# Reading an interface: a minibinder against an amidohydrolase

The target is N-acyl-L-amino acid amidohydrolase from Enterobacteriaceae, or possibly one domain of it, and the binder is a 71-residue miniprotein. All the structures and binding effects here come from computation, not from measurement.

Target sequence: MNHATELLISAAAEEALRWRRHIHAHPDLSFQEKPTADYIARELASFAGLEISRPLDNSVIAVLRGPHPGPTWALRADIDALPLQEESGESFCSTVPGVMHACGHDAHTAMLMGAAKVLCQRRDNLHGSIKFIFQPAEEVPPGGARELVELGWSTTWSIFSVCTSSPPARSAP

Starting binder: SSSDDDEETLEEILEILAYIIVEVAKRDPDLGKAAFEWFLEIWQVFIENNNSEGEEKMEKLLKELKKIIKQ

Predicted structure:
């Protein structure tokens, strides 16, 4: 890793902490993730070169297109929280009674946003395209036929679709 | 080949994620652990789509990341 990239990584890590803490403090239950999706879209709007869309009001899809030929990769983070009361004393503790990110979806989301930031800044080196998927618990195929979709109803786990021309498979409640 | 280009982009994505996790873990070890667990899911995709030469480089990366997270 060269020095220029190290600086980008360090800056993204600082932003990932900020993003994670906001999402952790403002968790949304499955099917109610619009405020989380709004936050993600707002933060991503400053990333140069991202094409942002909202297939559902509680989802965000961002596409980064590189200047060189290549495959399309899809990276996915689930954005829903669980109906659990947070008992931590953290300064970013959930402000929503009975709701918390107990499965780490806030961390996954923040990391995906951090990866998107660095990859946007390195776009000139990108072969193909990258799709960043911020998925609600509710099952809806993302736009396009190139993503894999995972099993699970109440426990959507992150699967990063790796496909060069295969449509994603979706399985959800 | 298009297969080599596919793996190169995925390798770059994995490297970027791993380095962000290292920096995050220095500041917030709990976030670092959660991010690492998520990284392992991406790692499975890499293993399923890769040849043995790419795996050696990425396995070194995974081993270093495990050391940092376990501290």
């Amino acid at each position: 890793m060269n020095h220029a990239t190290e600086l980008l990584i360090s800056a993204a890590a600082e932003e990932a902490l900020r993003w994670r803490r906001h999402i952790h403090a403002h968790p949304d239950l499955s099917f109610q993730e619009k405020p989380t999706a709004d936050y993600i879209a707002r933060e991503l709007a400053s990333f140069a070169g991202l094409e942002i869309s909202r297939p559902l009001d509680n989802s965000v899809i961002a596409v980064l297109r590189g200047p060189h030929p290549g495959p399309t990769w899809a990276l996915r983070a689930d954005i829903d929280a669980l109906p659990l009361q947070e008992e931590s004393g953290e300064s970013f503790c959930s402000t929503v009674p009975g709701v918390m990110h107990a499965c780490g979806h806030d961390a996954h989301t923040a990391m995906l946003m951090g990866a998107a930031k660095v990859l946007c800044q390195r776009r000139d080196n990108l072969h193909g395209s990258i799709k960043f998927i911020f998925q609600p618990a509710e099952e809806v195929p993302p736009g396009g036929a190139r993503e894999l979709v995972e099993l699970g109803w109440s426990t959507t786990w992150s699967i990063f679709s790796v496909c060069t021309s295969s449509p994603p498979a979706r399985s959800a409640p | 080949s298009s297969s080599d280009d596919d793996e190169e982009t995925l390798e770059e994505i994995l490297e970027i994620l791993a380095y962000i996790i290292v920096e995050v873990a220095k500041r917030d070890p709990d976030l670092g652990k959660a991010a690492f667990e998520w990284f392992l899911e991406i790692w499975q995709v890499f293993i399923e789509n890769n040849n043995s030469e790419g795996e050696e480089k990425m396995e070194k990366l995974l081993k270093e990341l495990k050391k940092i997270i376990k501290q």

The binder's first helix lies along a largely nonpolar surface. Its L10 and I13 rest on the target's strand residue W73, while I16, L17, I20 and I21 cover the target's helical stretch from M111 to L119. The binder's E12, R27 and D28 form salt bridges with the target's R122, E14 and R20, respectively. A loop leads into the second helix, where A35 and W38 meet the target around M111.

Each candidate makes one substitution in the baseline, the best design up to that point.

## Candidate 1: E15→Q

The binder's E15, in the first helix, has no steady contact with the target. Replacing it with glutamine leaves the ranking about the same, and the baseline stays. Q15 finds no partner either, so removing the charge probably matters little here.

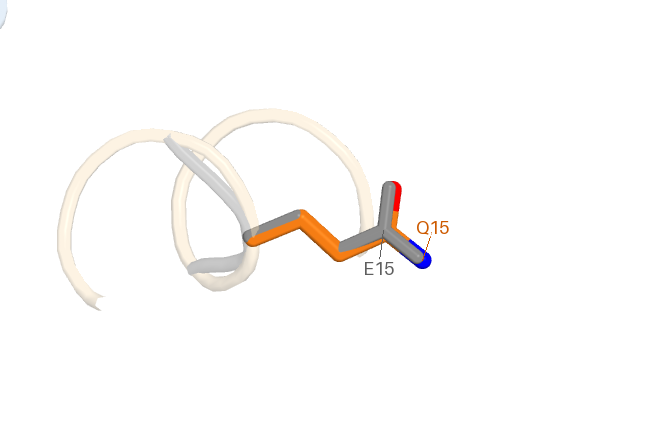
E15→Q, with no target residue near enough to draw; in the close-ups, the old side chain is gray, the new one orange and target residues blue. Each close-up shows one of several predicted models, with close polar atoms joined by dashes; the description keeps to bonds found in a majority of the models.

## Candidate 2: D5→E

D5, near the binder's N-terminus, also lacks a lasting contact. With glutamate there, the design ranks level with the baseline and is set aside. The longer side chain just grazes the target's P69 and H127, apparently too lightly to count.

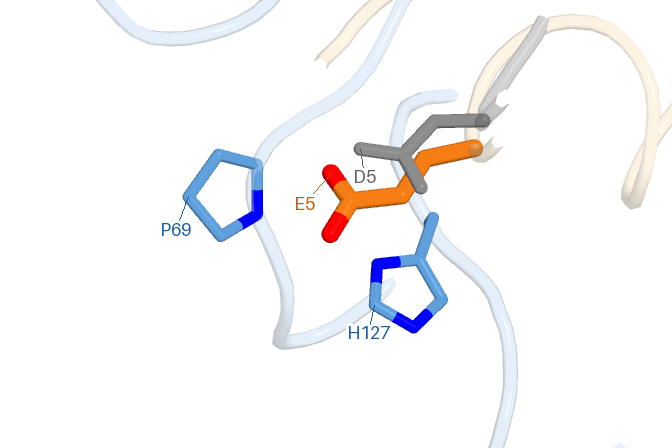
D5→E beside the target's P69 and H127.

## Candidate 3: W38→F

In the second helix, W38 rests against the target's H108, M111 and L112 and hydrogen-bonds to its S158. The phenylalanine version is more likely to bind, by the model, and becomes the baseline.

F38 keeps H108 and M111 and reaches V162, giving up L112 and the hydrogen bond. The smaller, wholly nonpolar ring may fit this spot more easily. Contacts also change along the first helix, where the binder's D6 and T9 lose hydrogen bonds and R27 gains the target's A13, so the benefit need not be purely local.

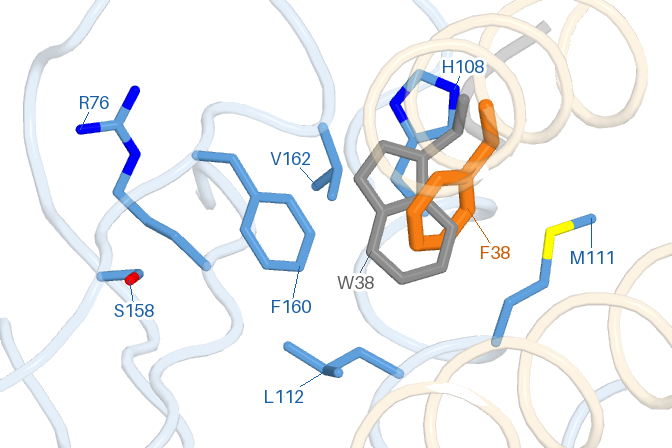
W38→F among target residues including H108, M111, L112, S158 and V162.

## Candidate 4: I16→V

The binder's I16 sits against the target's A115, V118 and L119. Shortening it to valine makes no real difference to the ranking, so isoleucine stays. V16 reaches the same residues, which suggests that one carbon fewer is tolerable in this baseline.

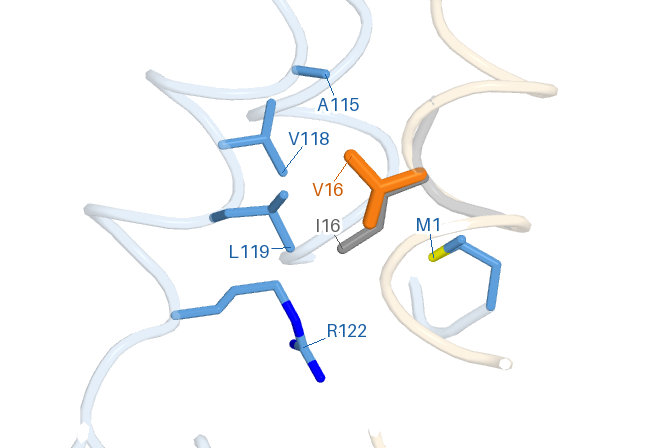
I16→V with target residues including A115, V118 and L119.

## Candidate 5: E15→V

Here the binder's E15, still without a steady partner, becomes a small hydrophobic residue. The candidate ranks alongside the baseline and is not kept. V15 only brushes the target's M1, probably burying too little surface to help.

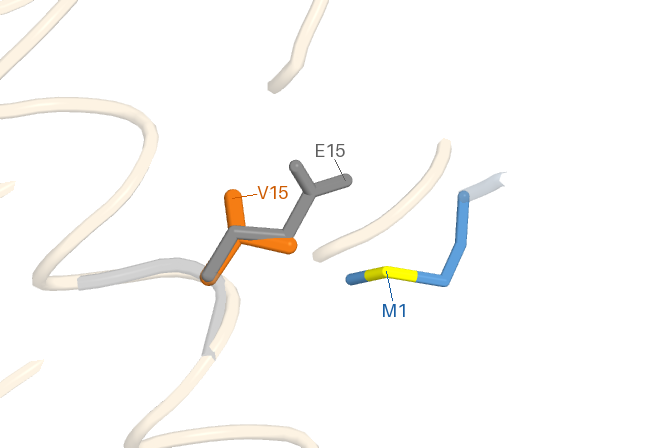
E15→V near the target's M1.

## Candidate 6: A34→D

A34, in the binder's second helix, makes a backbone hydrogen bond to the target's H108. Aspartate is about as likely to bind, by the model, and the baseline holds. D34 retains the bond and adds contact with the target's A107. A bond made through the backbone can survive a change of side chain, which may explain the tolerance.

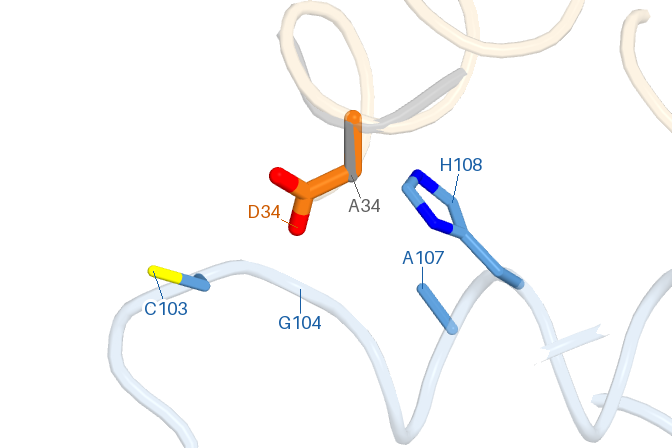
A34→D next to the target's C103, G104, A107 and H108.

## Candidate 7: D5→N

In the current baseline, the binder's D5 makes glancing contact with the target's H127. Its neutral counterpart, asparagine, produces no clear change in rank and is dropped. N5 settles more fully against H127, but a contact at the very edge of the interface seems to be worth little.

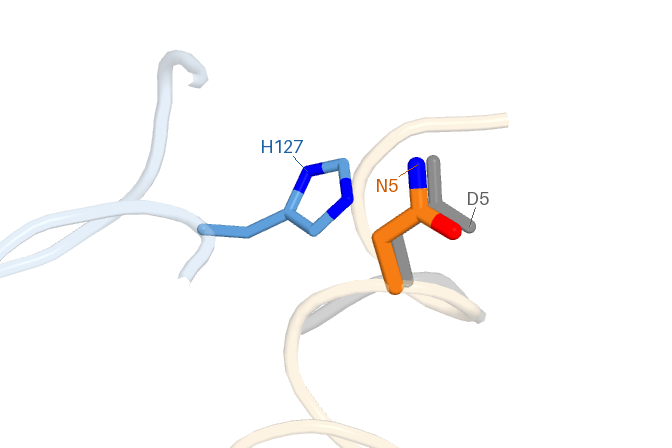
D5→N beside the target's H127.

## Candidate 8: E41→P

The binder's E41 lies in the second helix, against the target's V162. With proline in its place, the design ranks higher and takes over as the baseline, now carrying F38 and P41.

P41 touches the same valine. Elsewhere, the binder's T9 comes to rest on the target's H127, while E12 loses its salt bridge to R122 and I13 leaves L75. These contacts do not readily explain the gain. A compact nonpolar ring may suit V162 better than a charged side chain does. Proline also lacks a backbone NH and usually bends or breaks a helix, so a change of local shape is another possibility.

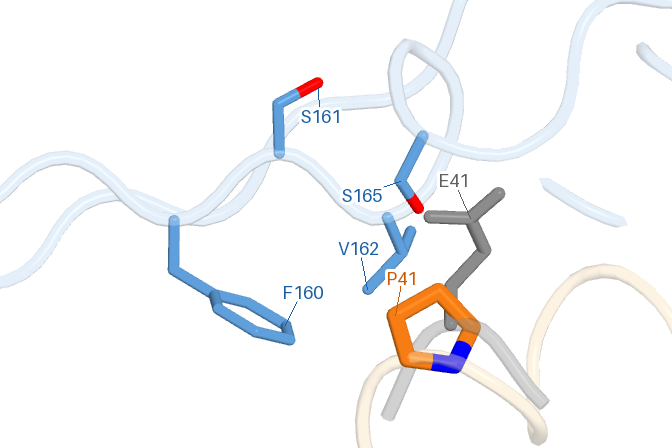
E41→P with the target's F160, S161, V162 and S165.

## Candidate 9: A34→D

Aspartate is tried at binder position 34 again, where alanine's backbone still bonds to the target's H108. The ranking hardly moves, and A34 remains. D34 preserves the bond and this time touches the target's G104. With either neighbour, the added side-chain contact appears to contribute little.

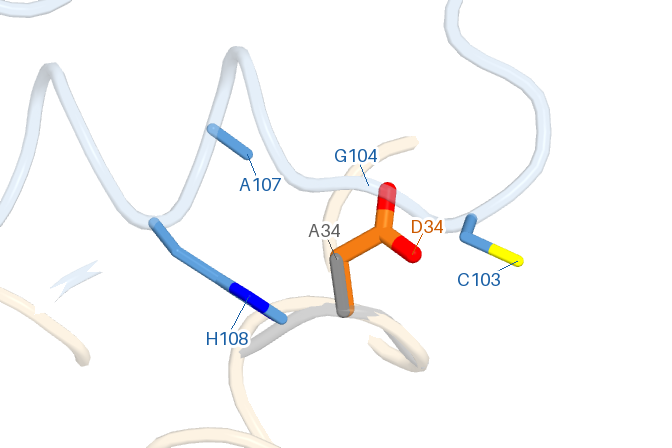
A34→D with the target's C103, G104, A107 and H108.

## Candidate 10: D5→E

In this baseline the binder's D5 has no steady hold on the target. Lengthening it to glutamate gives a tie, so nothing is carried forward. E5 makes no lasting contact either, consistent with a position that mostly faces solvent.

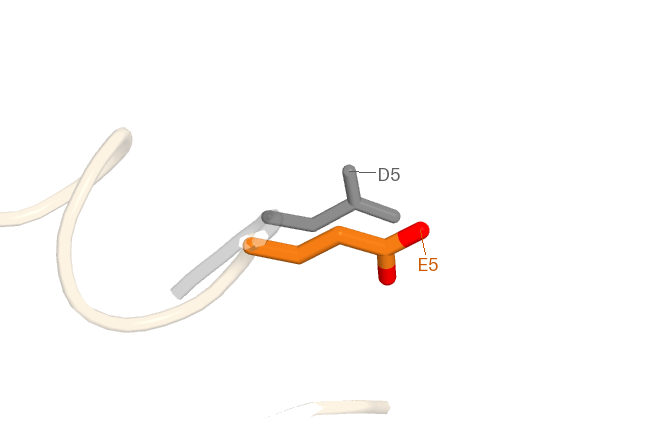
D5→E, with no target residue within drawing range.

## Candidate 11: I16→V

The binder's I16 now contacts the target's V118 and L119. Trimming it to valine makes the design less likely to bind, by the model, and I16 is retained.

V16 touches A115 and V118 but not L119. The binder shifts, and its I13 loses L119 as well. The same substitution was neutral in candidate 4, where valine still reached that leucine. Isoleucine's extra carbon may therefore matter more once P41 is present, a reminder that a result belongs to the design it was tested in.

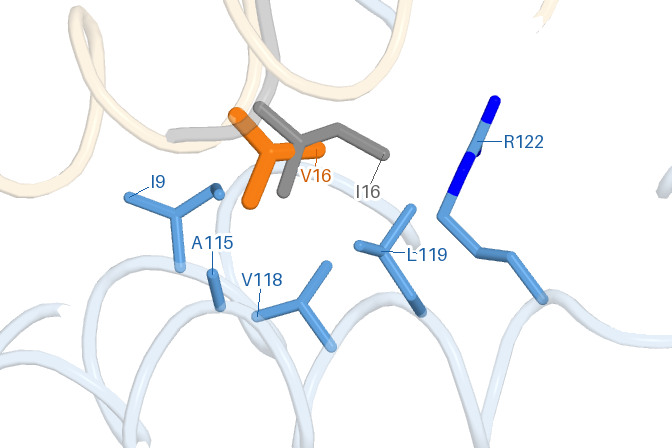
I16→V facing the target's I9, A115, V118, L119 and R122.

## Candidate 12: N49→L

N49 lies farther along the binder's second helix and does not engage the target. Leucine ranks much the same, leaving the baseline in place. L49 also stays out of contact, so its hydrophobic side chain presumably has no target surface to cover.

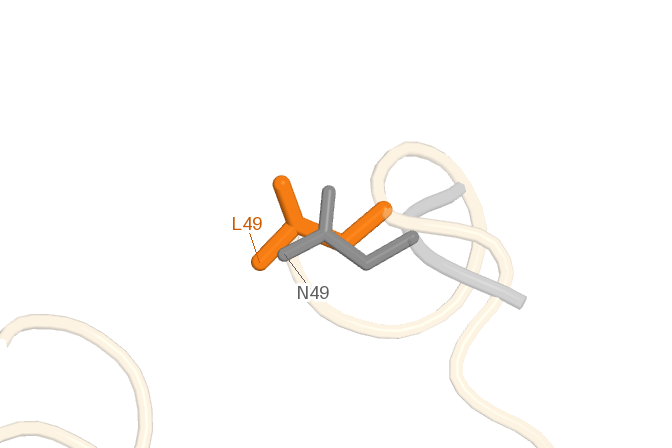
N49→L, with no target residue close enough to show.

## Candidate 13: R27→Y

At the end of the binder's first helix, R27 lies across the target's A13, E14 and L17, hydrogen-bonds to S10 and forms a salt bridge with E14. Tyrosine ranks lower and is discarded.

Of those partners, Y27 keeps only the target's L17, and the binder changes position. Arginine offers a flexible hydrocarbon stem for packing and a charged tip for polar partners. A rigid, neutral ring probably cannot do both jobs here.

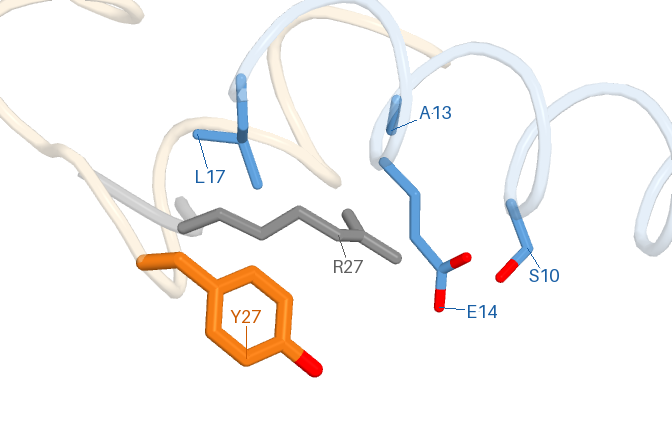
R27→Y against the target's S10, A13, E14 and L17.

## Candidate 14: E37→D

The binder's E37, in the second helix, skims the target's C103, H108 and V162. Shortening it to aspartate has no appreciable effect on rank, and the baseline is unchanged. D37 keeps only a faint contact with H108, suggesting that the lost ones were doing little.

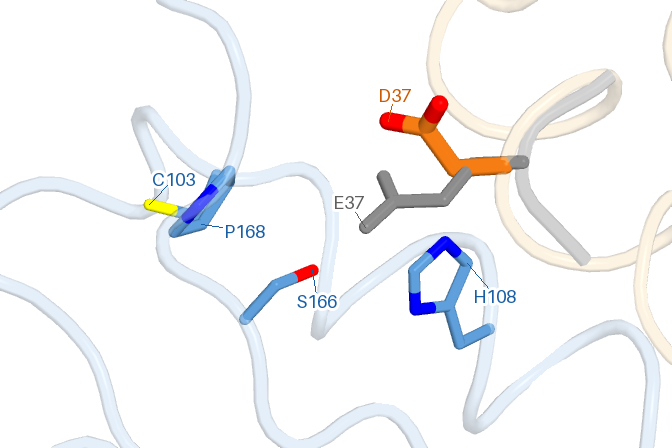
E37→D near the target's C103, H108, S166 and P168.

## Candidate 15: V45→F

V45, one helical turn beyond the binder's P41, has no consistent target contact. By the model, phenylalanine makes binding neither more nor less likely, so valine stays. The target's F160 is nearby, but F45 forms no steady contact with it. Extra bulk alone seems insufficient to extend the interface.

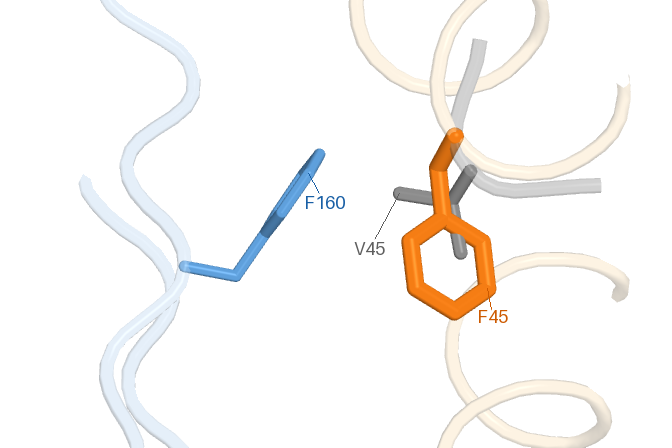
V45→F near the target's F160.

## Candidate 16: R27→L

Leucine now replaces the binder's R27, which bonds to the target's S10 and E14 and lies over its A13 and L17. This candidate falls below the baseline, and arginine remains.

L27 rests on the target's E14 and L17 but can form neither the salt bridge nor the side-chain hydrogen bond, and the binder again shifts. An aromatic and an aliphatic replacement both rank lower, pointing to arginine's polar tip as the likely missing piece.

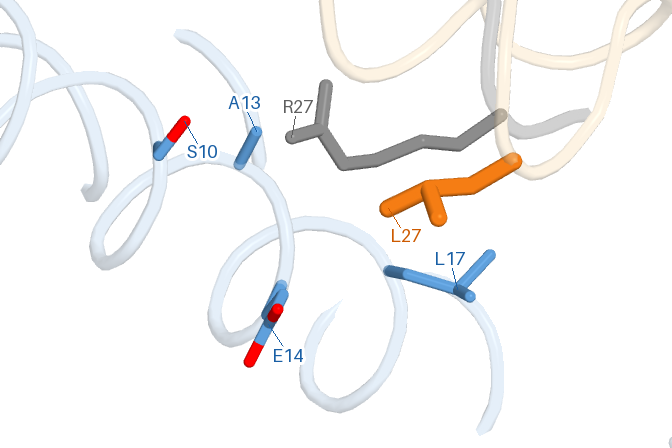
R27→L with the target's S10, A13, E14 and L17.

## Candidate 17: E15→A

In this baseline the binder's E15 leans on the target's M1. Cutting it back to alanine leaves the design about even with the baseline, which stands. A15 loses the contact at no evident cost. Together with the glutamine and valine results, this suggests a permissive position.

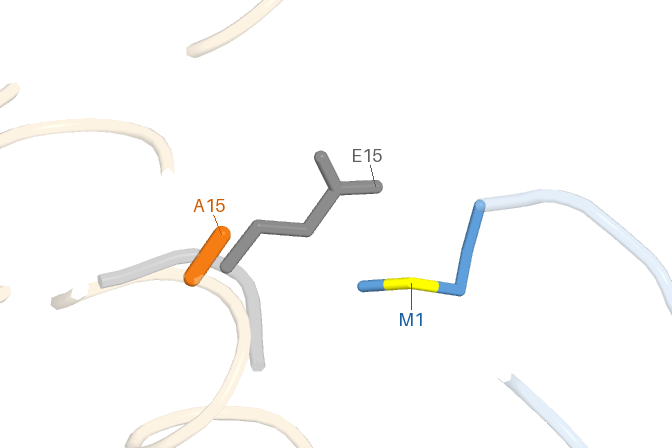
E15→A beside the target's M1.

## Candidate 18: D6→E

D6, early in the binder's first helix, sits against the target's loop residue P71. The glutamate version ranks about the same and is not adopted. E6 keeps both the charge and the P71 contact, so its extra length probably changes little.

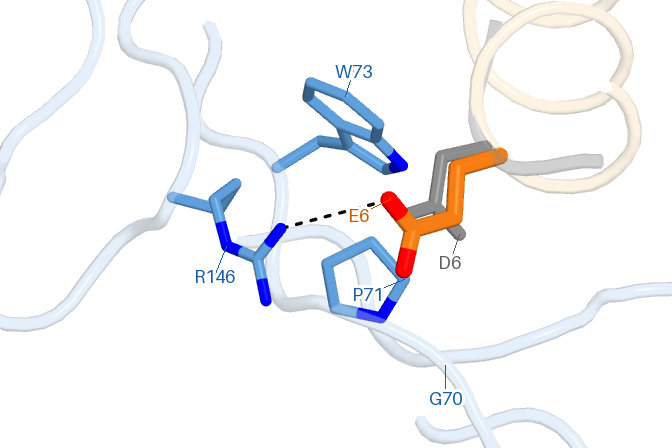
D6→E with the target's G70, P71, W73 and R146.

## The resulting design

The best design overall is candidate 8, which carries W38→F and E41→P. It ranks higher than the starting binder and its interface is predicted with confidence, though whether it really binds is unknown.

Final binder: SSSDDDEETLEEILEILAYIIVEVAKRDPDLGKAAFEFFLPIWQVFIENNNSEGEEKMEKLLKELKKIIKQ

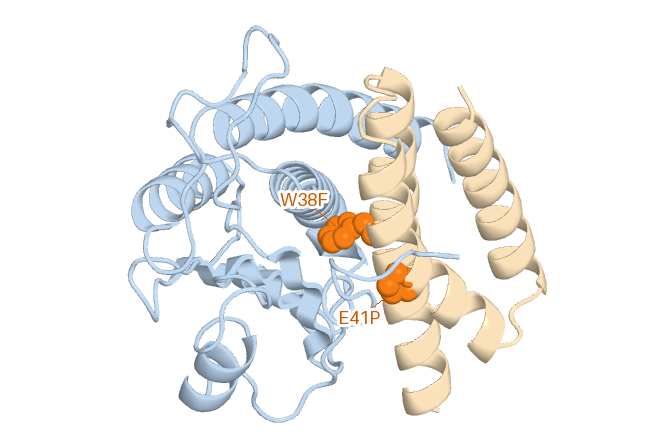
The whole final complex, with the target pale blue, the binder pale orange and the side chains that differ from the start as orange spheres.

## What this target wants from a binder

The predictions favor a nonpolar face along the binder's first helix. Its L10, I13, I16, L17, I20, I21 and V24 cover the target's W73, the M111 to L119 stretch, and I9 and A13. Of these binder positions, only 16 is tested, and in the final design it prefers isoleucine to valine, probably for its reach to L119.

At the end of that helix, the model favors arginine at position 27, where it can pair with the target's E14 and bond to S10. The binder's neighbouring D28 pairs with the target's R20, though it is never varied.

On the second helix, the predictions prefer phenylalanine to tryptophan at 38, against the target's H108 and M111. With F38 present, they prefer proline to glutamate at 41, against V162. The reason is uncertain, so this is no general case for putting proline in helices.

The changes to avoid, by the model, are uncharged, hydrophobic replacements for R27 and shortening I16 in the final design. The substitutions tried at binder positions 5, 6, 15, 34, 37, 45 and 49 make little predicted difference, even when they add a contact.